# Exploring a nanobody interface with a DsbC/DsbD-like protein

The target, a DsbC/DsbD-like thiol-disulfide interchange protein from Armatimonas: MYSNYEDFTIMWIRTAALAALVSSLASAAPAQAPKLPGFFAAAKATVAPVSVKAGAKATLTVTITMAPGFHIYDPKPGDEFAIPSEVTPTKVAGVTYGKAVWPAPTLHEKTRIHEGTITVTVPITLAKTVKPGTLKLGAAVKAQGCNATGCLPPETVQLSAPLTVSK

The starting nanobody binder: QVQLQESGGGLVQPGGSLRLSCTASESISSIFSVGWYRQISGKERELVARINSESTITDYSDSVKGRFTITRDNTKNTVYLQMNSLKRGDTAVYYCNARKYVGNMLIFIWGQGTQVTVSS

Predicted complex (target, then binder):
Amino acid sequence: MYSNYEDFTIMWIRTAALAALVSSLASAAPAQAPKLPGFFAAAKATVAPVSVKAGAKATLTVTITMAPGFHIYDPKPGDEFAIPSEVTPTKVAGVTYGKAVWPAPTLHEKTRIHEGTITVTVPITLAKTVKPGTLKLGAAVKAQGCNATGCLPPETVQLSAPLTVSK
Amino acid sequence: QVQLQESGGGLVQPGGSLRLSCTASESISSIFSVGWYRQISGKERELVARINSESTITDYSDSVKGRFTITRDNTKNTVYLQMNSLKRGDTAVYYCNARKYVGNMLIFIWGQGTQVTVSS
């Protein structure tokens, strides 16, 4: 008796169609984003150029987007009650970092702050002795986010920014 | 919950003085900071003066340095703002603000405000 194929086929078709739609749109899963504190909506680190020779220069860029209503403090907030933000590049043999360059802060109640989306840049110089391969660069971002009602705990976010050293 | 009560606002002529008081409903010795902010009509609220729990750190806006003095009396759970040499530009609603840790979170607590009017 083959008449039950319609009921089983309909159930299979609905299940297979849903599964096939999900499977046929499978792109490579995005790299897991780091867990962000509640005062960040986004944070990432990148290096440009993404591939360089030994002895070359590059730039590490940390891009931070605050959650709505939140700000963090400038590294020099001008406020002894504020916890300064820090961007600390990942130490890697053969890599020299320059001083982090922050955008101009906003003055809020006489304190230097950052809100919205900001970029912090760090110059990179590779030693001429660095071997070809992938360097695991990145940065730790230490900050405390505050809004109109208070501050969340200070947190440190680890960001990854690989750099390829070409032959 | 900590409650803040401001008093001492009023009408004063240019060059006059007022003293604002901010009394907390609980001990201020455990409060991270207490300060005065003001909102001038049509402007964002700004810091005026702030003091830590031990009275070892004070912070003043440039516009009030040398004229205003913040002090703290933990035995009365009260912070004072002595305002001397008042100018028309000091006309504002003055708010007391306490910043208190609850666990590792810093909570901002505001008073209802007191009006200061400098007018001849």
């Amino acid at each position: 008796m083959y008449s039950n194929y319609e009921d089983f086929t309909i159930m299979w078709i609905r299940t297979a169609a849903l599964a096939a739609l999900v499977s046929s749109l499978a792109s490579a899963a995005p790299a897991q984003a780091p867990k962000l504190p509640g005062f960040f909506a986004a944070a990432k680190a990148t290096v440009a150029p993404v591939s360089v020779k030994a002895g070359a220069k590059a730039t590490l860029t940390v891009t931070i987007t605050m959650a709505p209503g939140f700000h963090i403090y400038d590294p020099k907030p001008g406020d002894e009650f504020a916890i300064p933000s820090e961007v600390t590049p990942t130490k890697v043999a053969g890599v020299t970092y320059g001083k982090a360059v922050w955008p101009a802060p906003t003055l809020h109640e006489k304190t230097r702050i950052h809100e919205g989306t900001i970029t912090v840049t760090v110059p990179i110089t590779l030693a001429k002795t660095v071997k070809p391969g992938t360097l695991k660069l990145g940065a730790a971002v230490k900050a405390q986010g505050c809004n109109a009602t208070g501050c969340l705990p200070p947190e440190t976010v680890q960001l990854s920014a690989p750099l390829t050293v070409s032959k | 919950q900590v409650q803040l009560q401001e008093s001492g606002g009023g009408l004063v002529q240019p060059g006059g003085s007022l003293r604002l008081s901010c009394t907390a409903s609980e001990s201020i010795s455990s409060i991270f900071s207490v300060g005065w902010y003001r909102q001038i009509s049509g402007k964002e609220r700004e810091l005026v003066a702030r003091i830590n729990s031990e009275s070892t750190i004070t912070d003043y806006s440039d516009s009030v340095k040398g004229r205003f003095t913040i002090t703290r009396d933990n035995t009365k759970n009260t912070v004072y703002l002595q305002m001397n040499s008042l100018k028309r530009g000091d006309t504002a609603v003055y708010y007391c603000n306490a910043r208190k840790y609850v666990g590792n979170m810093l909570i901002f607590i505001w008073g209802q405000g007191t009006q200061v009017t400098v007018s001849s």

Numbering runs sequentially along each chain, without an antibody scheme. The target site is mostly loops (D79 to F81, E109 and K110, and N147 to P153), with Y73 on a strand. The binder's CDR1 and CDR2 gather around F81, its framework meets E109 and K110, and CDR3 follows T149 to P153.

All structures and binding outcomes here are computed, not measured. Each candidate is built on the best design so far, and its changes carry forward only where stated.

## 1. S33M+R50W

Binder S33 (CDR1) and R50 (CDR2) both touch target F81, and R50 forms a salt bridge with target D79. What is the expected binding outcome of S33M+R50W?

Likely far weaker binding, with no reliable placement on the target. Tryptophan cannot replace the salt bridge, and the added bulk may crowd F81.

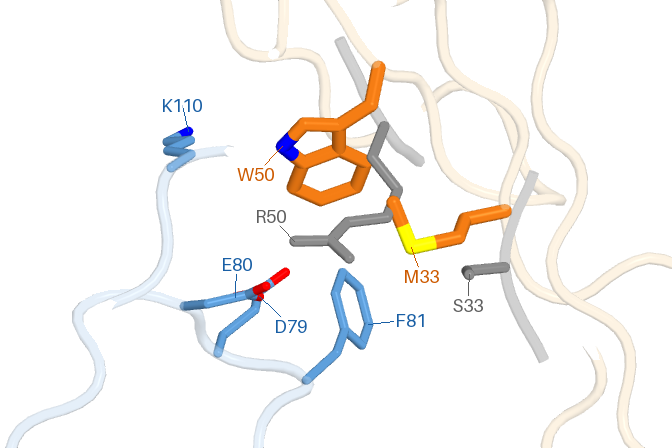
R50W and S33M near D79, E80, F81 and K110, with old side chains gray, new ones orange and target residues blue. Only one of the repeated predictions is pictured each time, with dashes for its possible hydrogen bonds; the description keeps to bonds found in a majority of the models.

## 2. N52S+I57K

In CDR2, N52 touches target F81, while I57 lies against E80 and F81. Would N52S+I57K make a stronger or a weaker candidate?

Neither; it is predicted to be about equivalent. Both positions keep their contacts, and K57 adds a hydrogen bond to the E80 backbone without evident benefit.

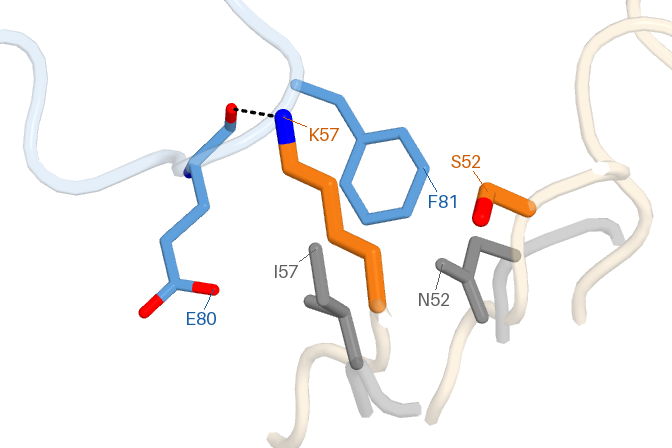
I57K and N52S beside target E80 and F81.

## 3. L106M+I107L

In CDR3, L106 touches target C151 and shares a backbone hydrogen bond with it, while I107 grazes T149 and G150. Does L106M+I107L hold the target more tightly?

Seemingly not; its predicted grip stays similar. The contacts persist, as might be expected when similar hydrophobic side chains are exchanged and the hydrogen bond comes from the backbone.

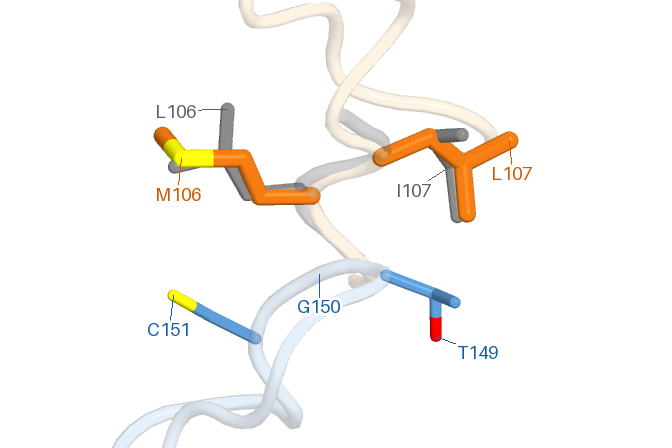
L106M and I107L beside target T149, G150 and C151.

## 4. I57K+T58I

Binder I57 rests against target E80 and F81, and its CDR2 neighbor T58 has no lasting contact. Does I57K+T58I give the target a stronger partner?

Yes, a stronger one in the prediction, and it becomes the best design so far. K57 touches F81, I58 brushes E80, and framework E46 gains a salt bridge with target K110. That distant gain suggests the binder settles slightly differently, though neither change can take sole credit.

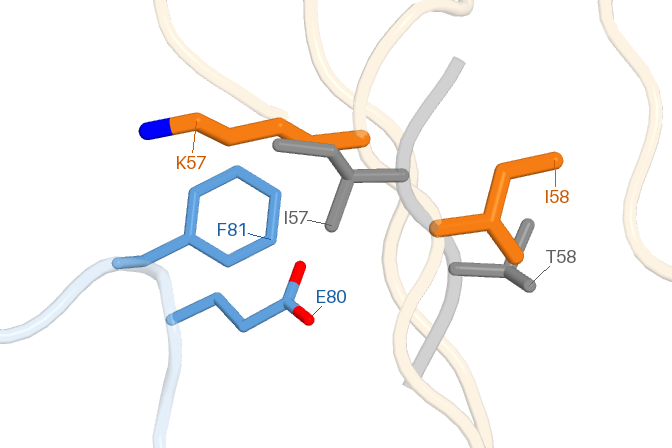
I57K and T58I near target E80 and F81.

## 5. R99D+M105F

In CDR3, R99 only skims target Y73, and M105 now skims C151 and L152. How is R99D+M105F expected to affect binding?

It is likely much impaired, and no dependable pose emerges. The faint original contacts do not explain this. Reversing the charge at 99 might disturb CDR3, but this candidate cannot separate the two changes.

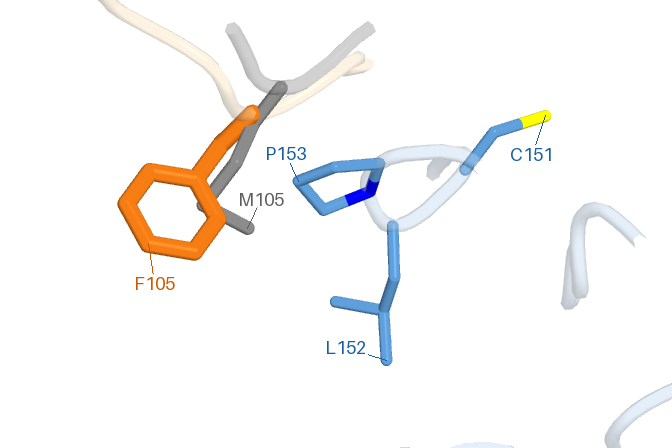
M105F near target C151, L152 and P153, with the variant laid onto the earlier design's pose.

## 6. M105F+I107A

Binder M105 lightly touches target C151 and L152, as I107 does T149 and G150. Would M105F+I107A bind more strongly or more weakly?

More strongly, the prediction suggests, and both changes carry forward. F105 spreads across T149, G150, C151 and L152, while A107 stays peripheral and L106 loses its packing against C151. The broad ring plausibly covers this loop better, perhaps helped by a smaller neighbor at 107. The result also casts suspicion on R99D in candidate 5.

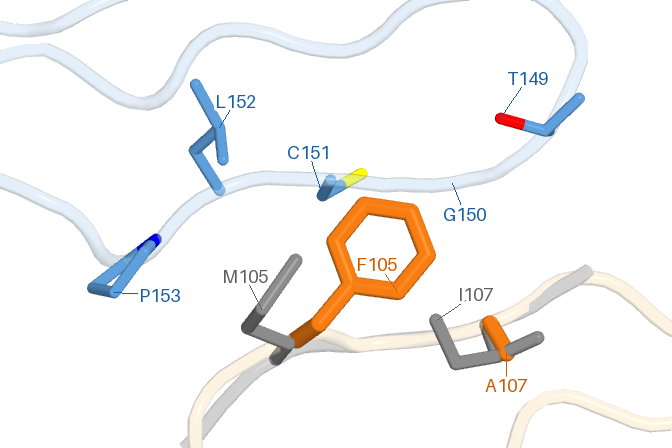
M105F and I107A along target T149 to P153.

## 7. N104E+F105Y

In CDR3, N104 meets target P153 and F105 covers T149 to L152. Does N104E+F105Y tighten the hold?

Seemingly not; the modelled grip loosens greatly. E104 still meets P153, and Y105 hydrogen-bonds to T149 and to the backbone of T149 and G150. Binder F32 and L106 gain contacts, but framework R45 loses a salt bridge with target E109. The new hydrogen bonds may not repay the cost of taking a hydroxyl out of water.

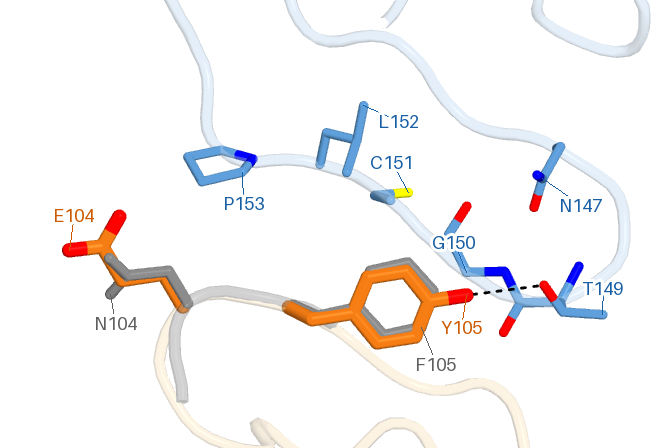
F105Y and N104E beside target N147 and T149 to P153.

## 8. D59G+F108L

D59 in CDR2 touches target F81 and sits near the like-charged D79. F108 in CDR3 covers T149 to C151 and shares a backbone hydrogen bond with T149. Is D59G+F108L a stronger partner?

No, it is predicted to be weaker. L108 keeps the hydrogen bond but loses C151, and G59 only grazes E80 and F81. Binder R50 also loses its bridge to D79, so D59 may help position that arginine despite the nearby repulsion.

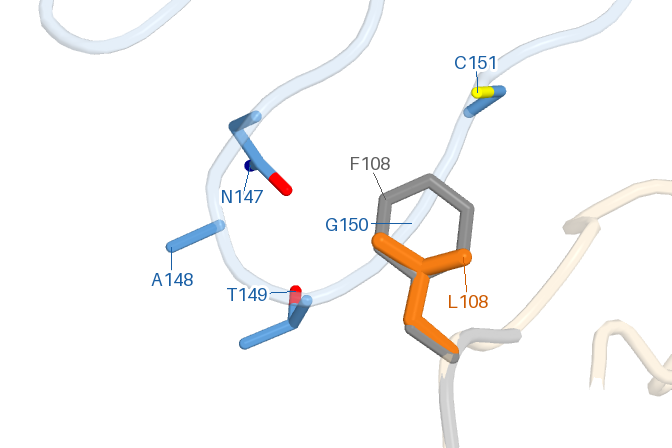
F108L beside target N147 to C151.

## 9. S33I+K57V

Binder S33 and K57 both touch target F81. What outcome is expected for S33I+K57V?

Likely weaker binding. I33 keeps touching F81, but V57 loses contact. Binder F32 and I58 move against F81 as R50 and N52 leave it, and E46 no longer rests on target K110. The branched replacements may rearrange the pocket around F81 unfavorably.

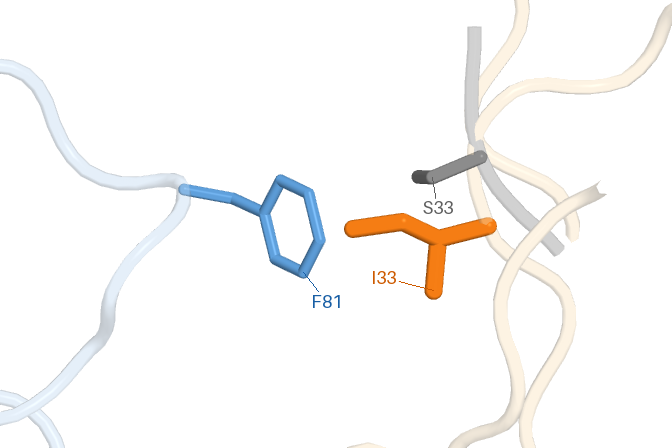
S33I beside target F81.

## 10. S55G+N104E

S55 in CDR2 makes no persistent contact, while N104 touches target P153. Would S55G+N104E strengthen or weaken binding?

Neither, it seems; predicted binding is about the same. G55 stays clear of the target and E104 keeps the P153 contact. Glutamate is tolerated here, which points toward F105Y as the trouble in candidate 7.

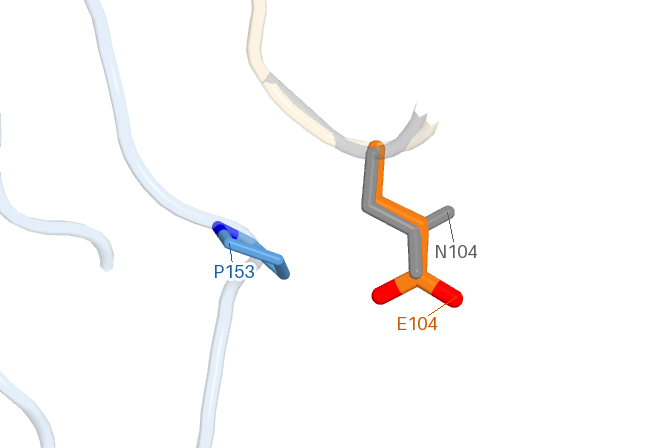
N104E beside target P153.

## 11. F105M+A107V

Binder F105 spans target T149 to L152, and A107 brushes T149 and G150. Does F105M+A107V grip more firmly?

Apparently not; the computed grip loosens. M105 lies against L152 alone and V107 remains peripheral. Contacts gained by binder F32 with F81 and L106 with C151 seemingly cannot offset the missing ring, although valine may share the blame.

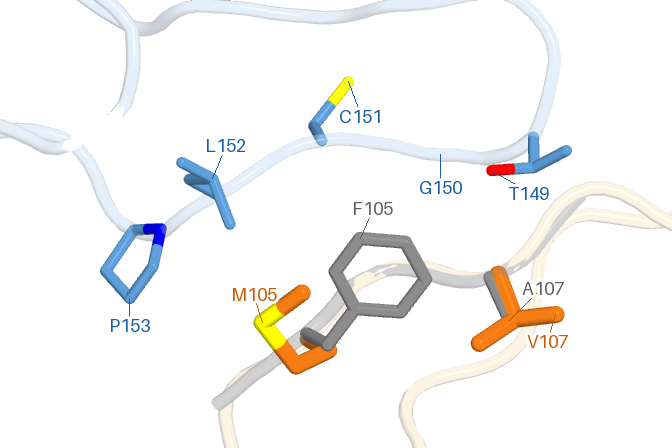
F105M and A107V along target T149 to P153.

## 12. V34I+N104V

V34 in CDR1 has no regular contact with the target, and N104 meets P153. Does V34I+N104V offer the target a stronger partner?

No, a roughly equivalent one by prediction. I34 stays off the interface and V104 still meets P153. That contact appears undemanding, accepting neutral polar, acidic and hydrophobic side chains.

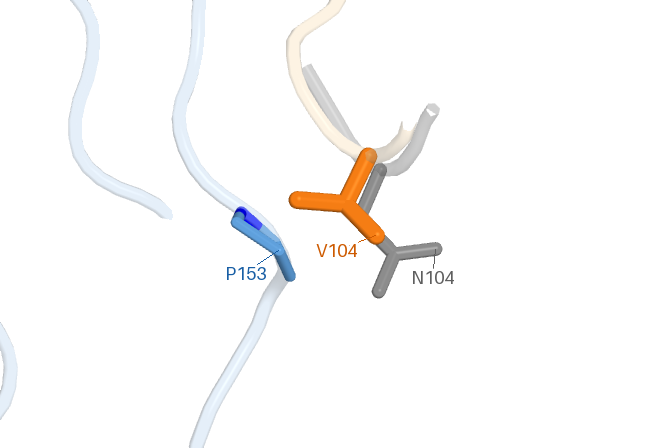
N104V beside target P153.

## 13. S33E+R50I

Binder S33 and R50 flank target F81, with R50 also paired to D79. What binding is expected from S33E+R50I?

Likely far poorer binding, and the model finds no convincing arrangement. Removing a positive charge and adding a negative one near acidic D79 and E80 plausibly turns attraction into repulsion.

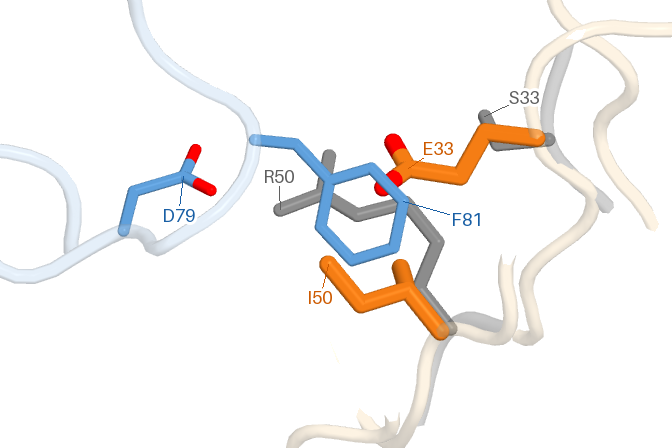
R50I and S33E near target D79 and F81, with the variant laid onto the earlier design's pose.

## 14. R50Y+F108L

Binder R50 engages target D79 and F81, while F108 lies along T149 to C151. Would R50Y+F108L be a stronger or a weaker candidate?

Much weaker, the prediction indicates, with no trustworthy pose. F108L was part of a milder decline in candidate 8, so the lost arginine is the likelier cause, though R50 is never changed alone.

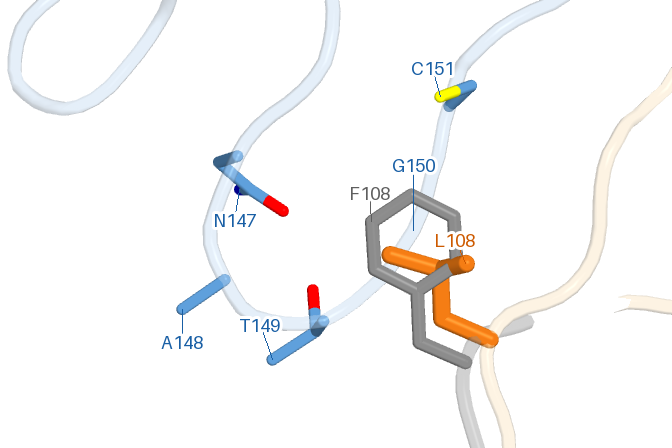
F108L near target N147 to C151.

## 15. N52R+L106V

Binder N52 touches target F81, and L106 shares a backbone hydrogen bond with C151. Does N52R+L106V hold on more tightly?

Seemingly not; the predicted grip is far looser and the pose uncertain. Arginine may crowd the F81 pocket, or valine's branching near the backbone may disturb the pairing with C151. Either would fit the earlier tolerance of serine at 52 and methionine at 106.

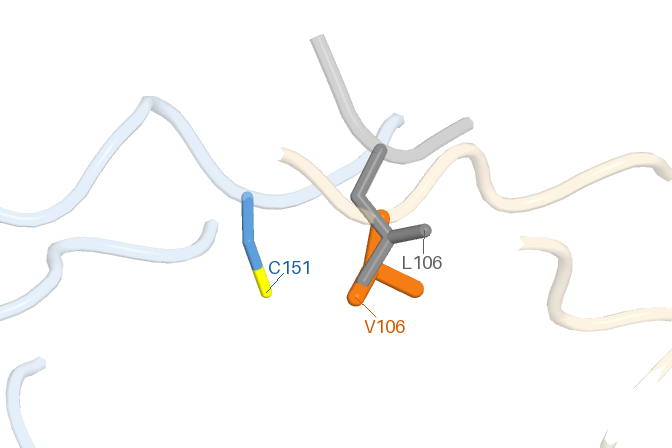
L106V beside target C151.

## 16. I58Y+F108M

Binder I58 grazes target E80, and F108 covers T149 to C151 while its backbone bonds to T149. Does I58Y+F108M make a stronger partner?

No, a weaker one is predicted. Y58 only skims E80 and F81. Like leucine before it, M108 keeps the hydrogen bond but loses C151, suggesting that the ring supplies useful coverage.

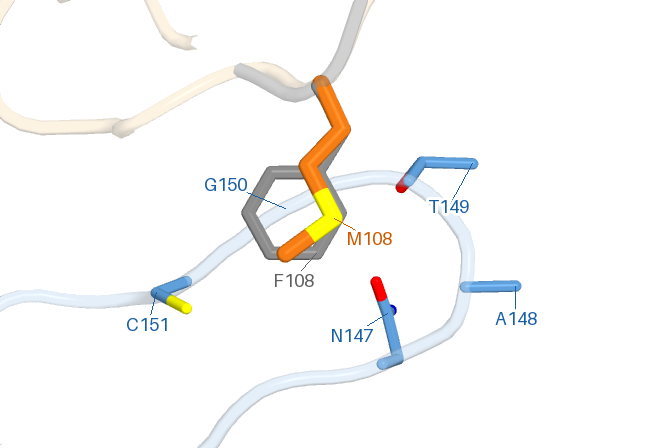
F108M beside target N147 to C151.

## The overall best design

Candidate 6 is the best, carrying I57K+T58I+M105F+I107A. Its predicted binding is far better than that of the starting design, with moderate confidence in the modelled interface.

Its sequence: QVQLQESGGGLVQPGGSLRLSCTASESISSIFSVGWYRQISGKERELVARINSESTKIDYSDSVKGRFTITRDNTKNTVYLQMNSLKRGDTAVYYCNARKYVGNFLAFIWGQGTQVTVSS

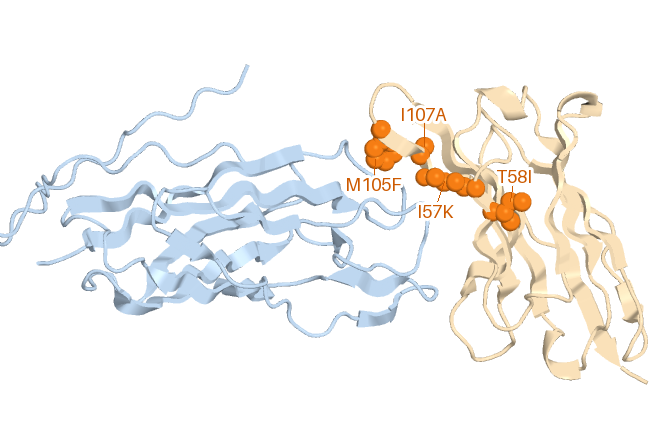
The whole final complex, with the target pale blue, the binder pale orange and side chains that differ from the start as orange spheres.

## What does this target want from a binder?

Around target F81, the predictions favor a pocket lined by binder S33, R50, N52, K57 and D59, with I58 alongside. Position 50 appears to need a positive charge to pair with D79, while 33 and 52 seem best kept small and uncharged. Framework R45 and E46 add complementary charges for target E109 and K110.

Along target T149 to L152, the predictions favor phenylalanine at binder 105 and 108, backbone hydrogen bonds from 106 and 108, and a small residue at 107. Position 104 is permissive.

The predictions argue against replacing R50, reversing the charge at 99, adding a hydroxyl at 105 or trading either phenylalanine for leucine or methionine where tried. Because every candidate combines changes, these preferences for single positions remain inferences.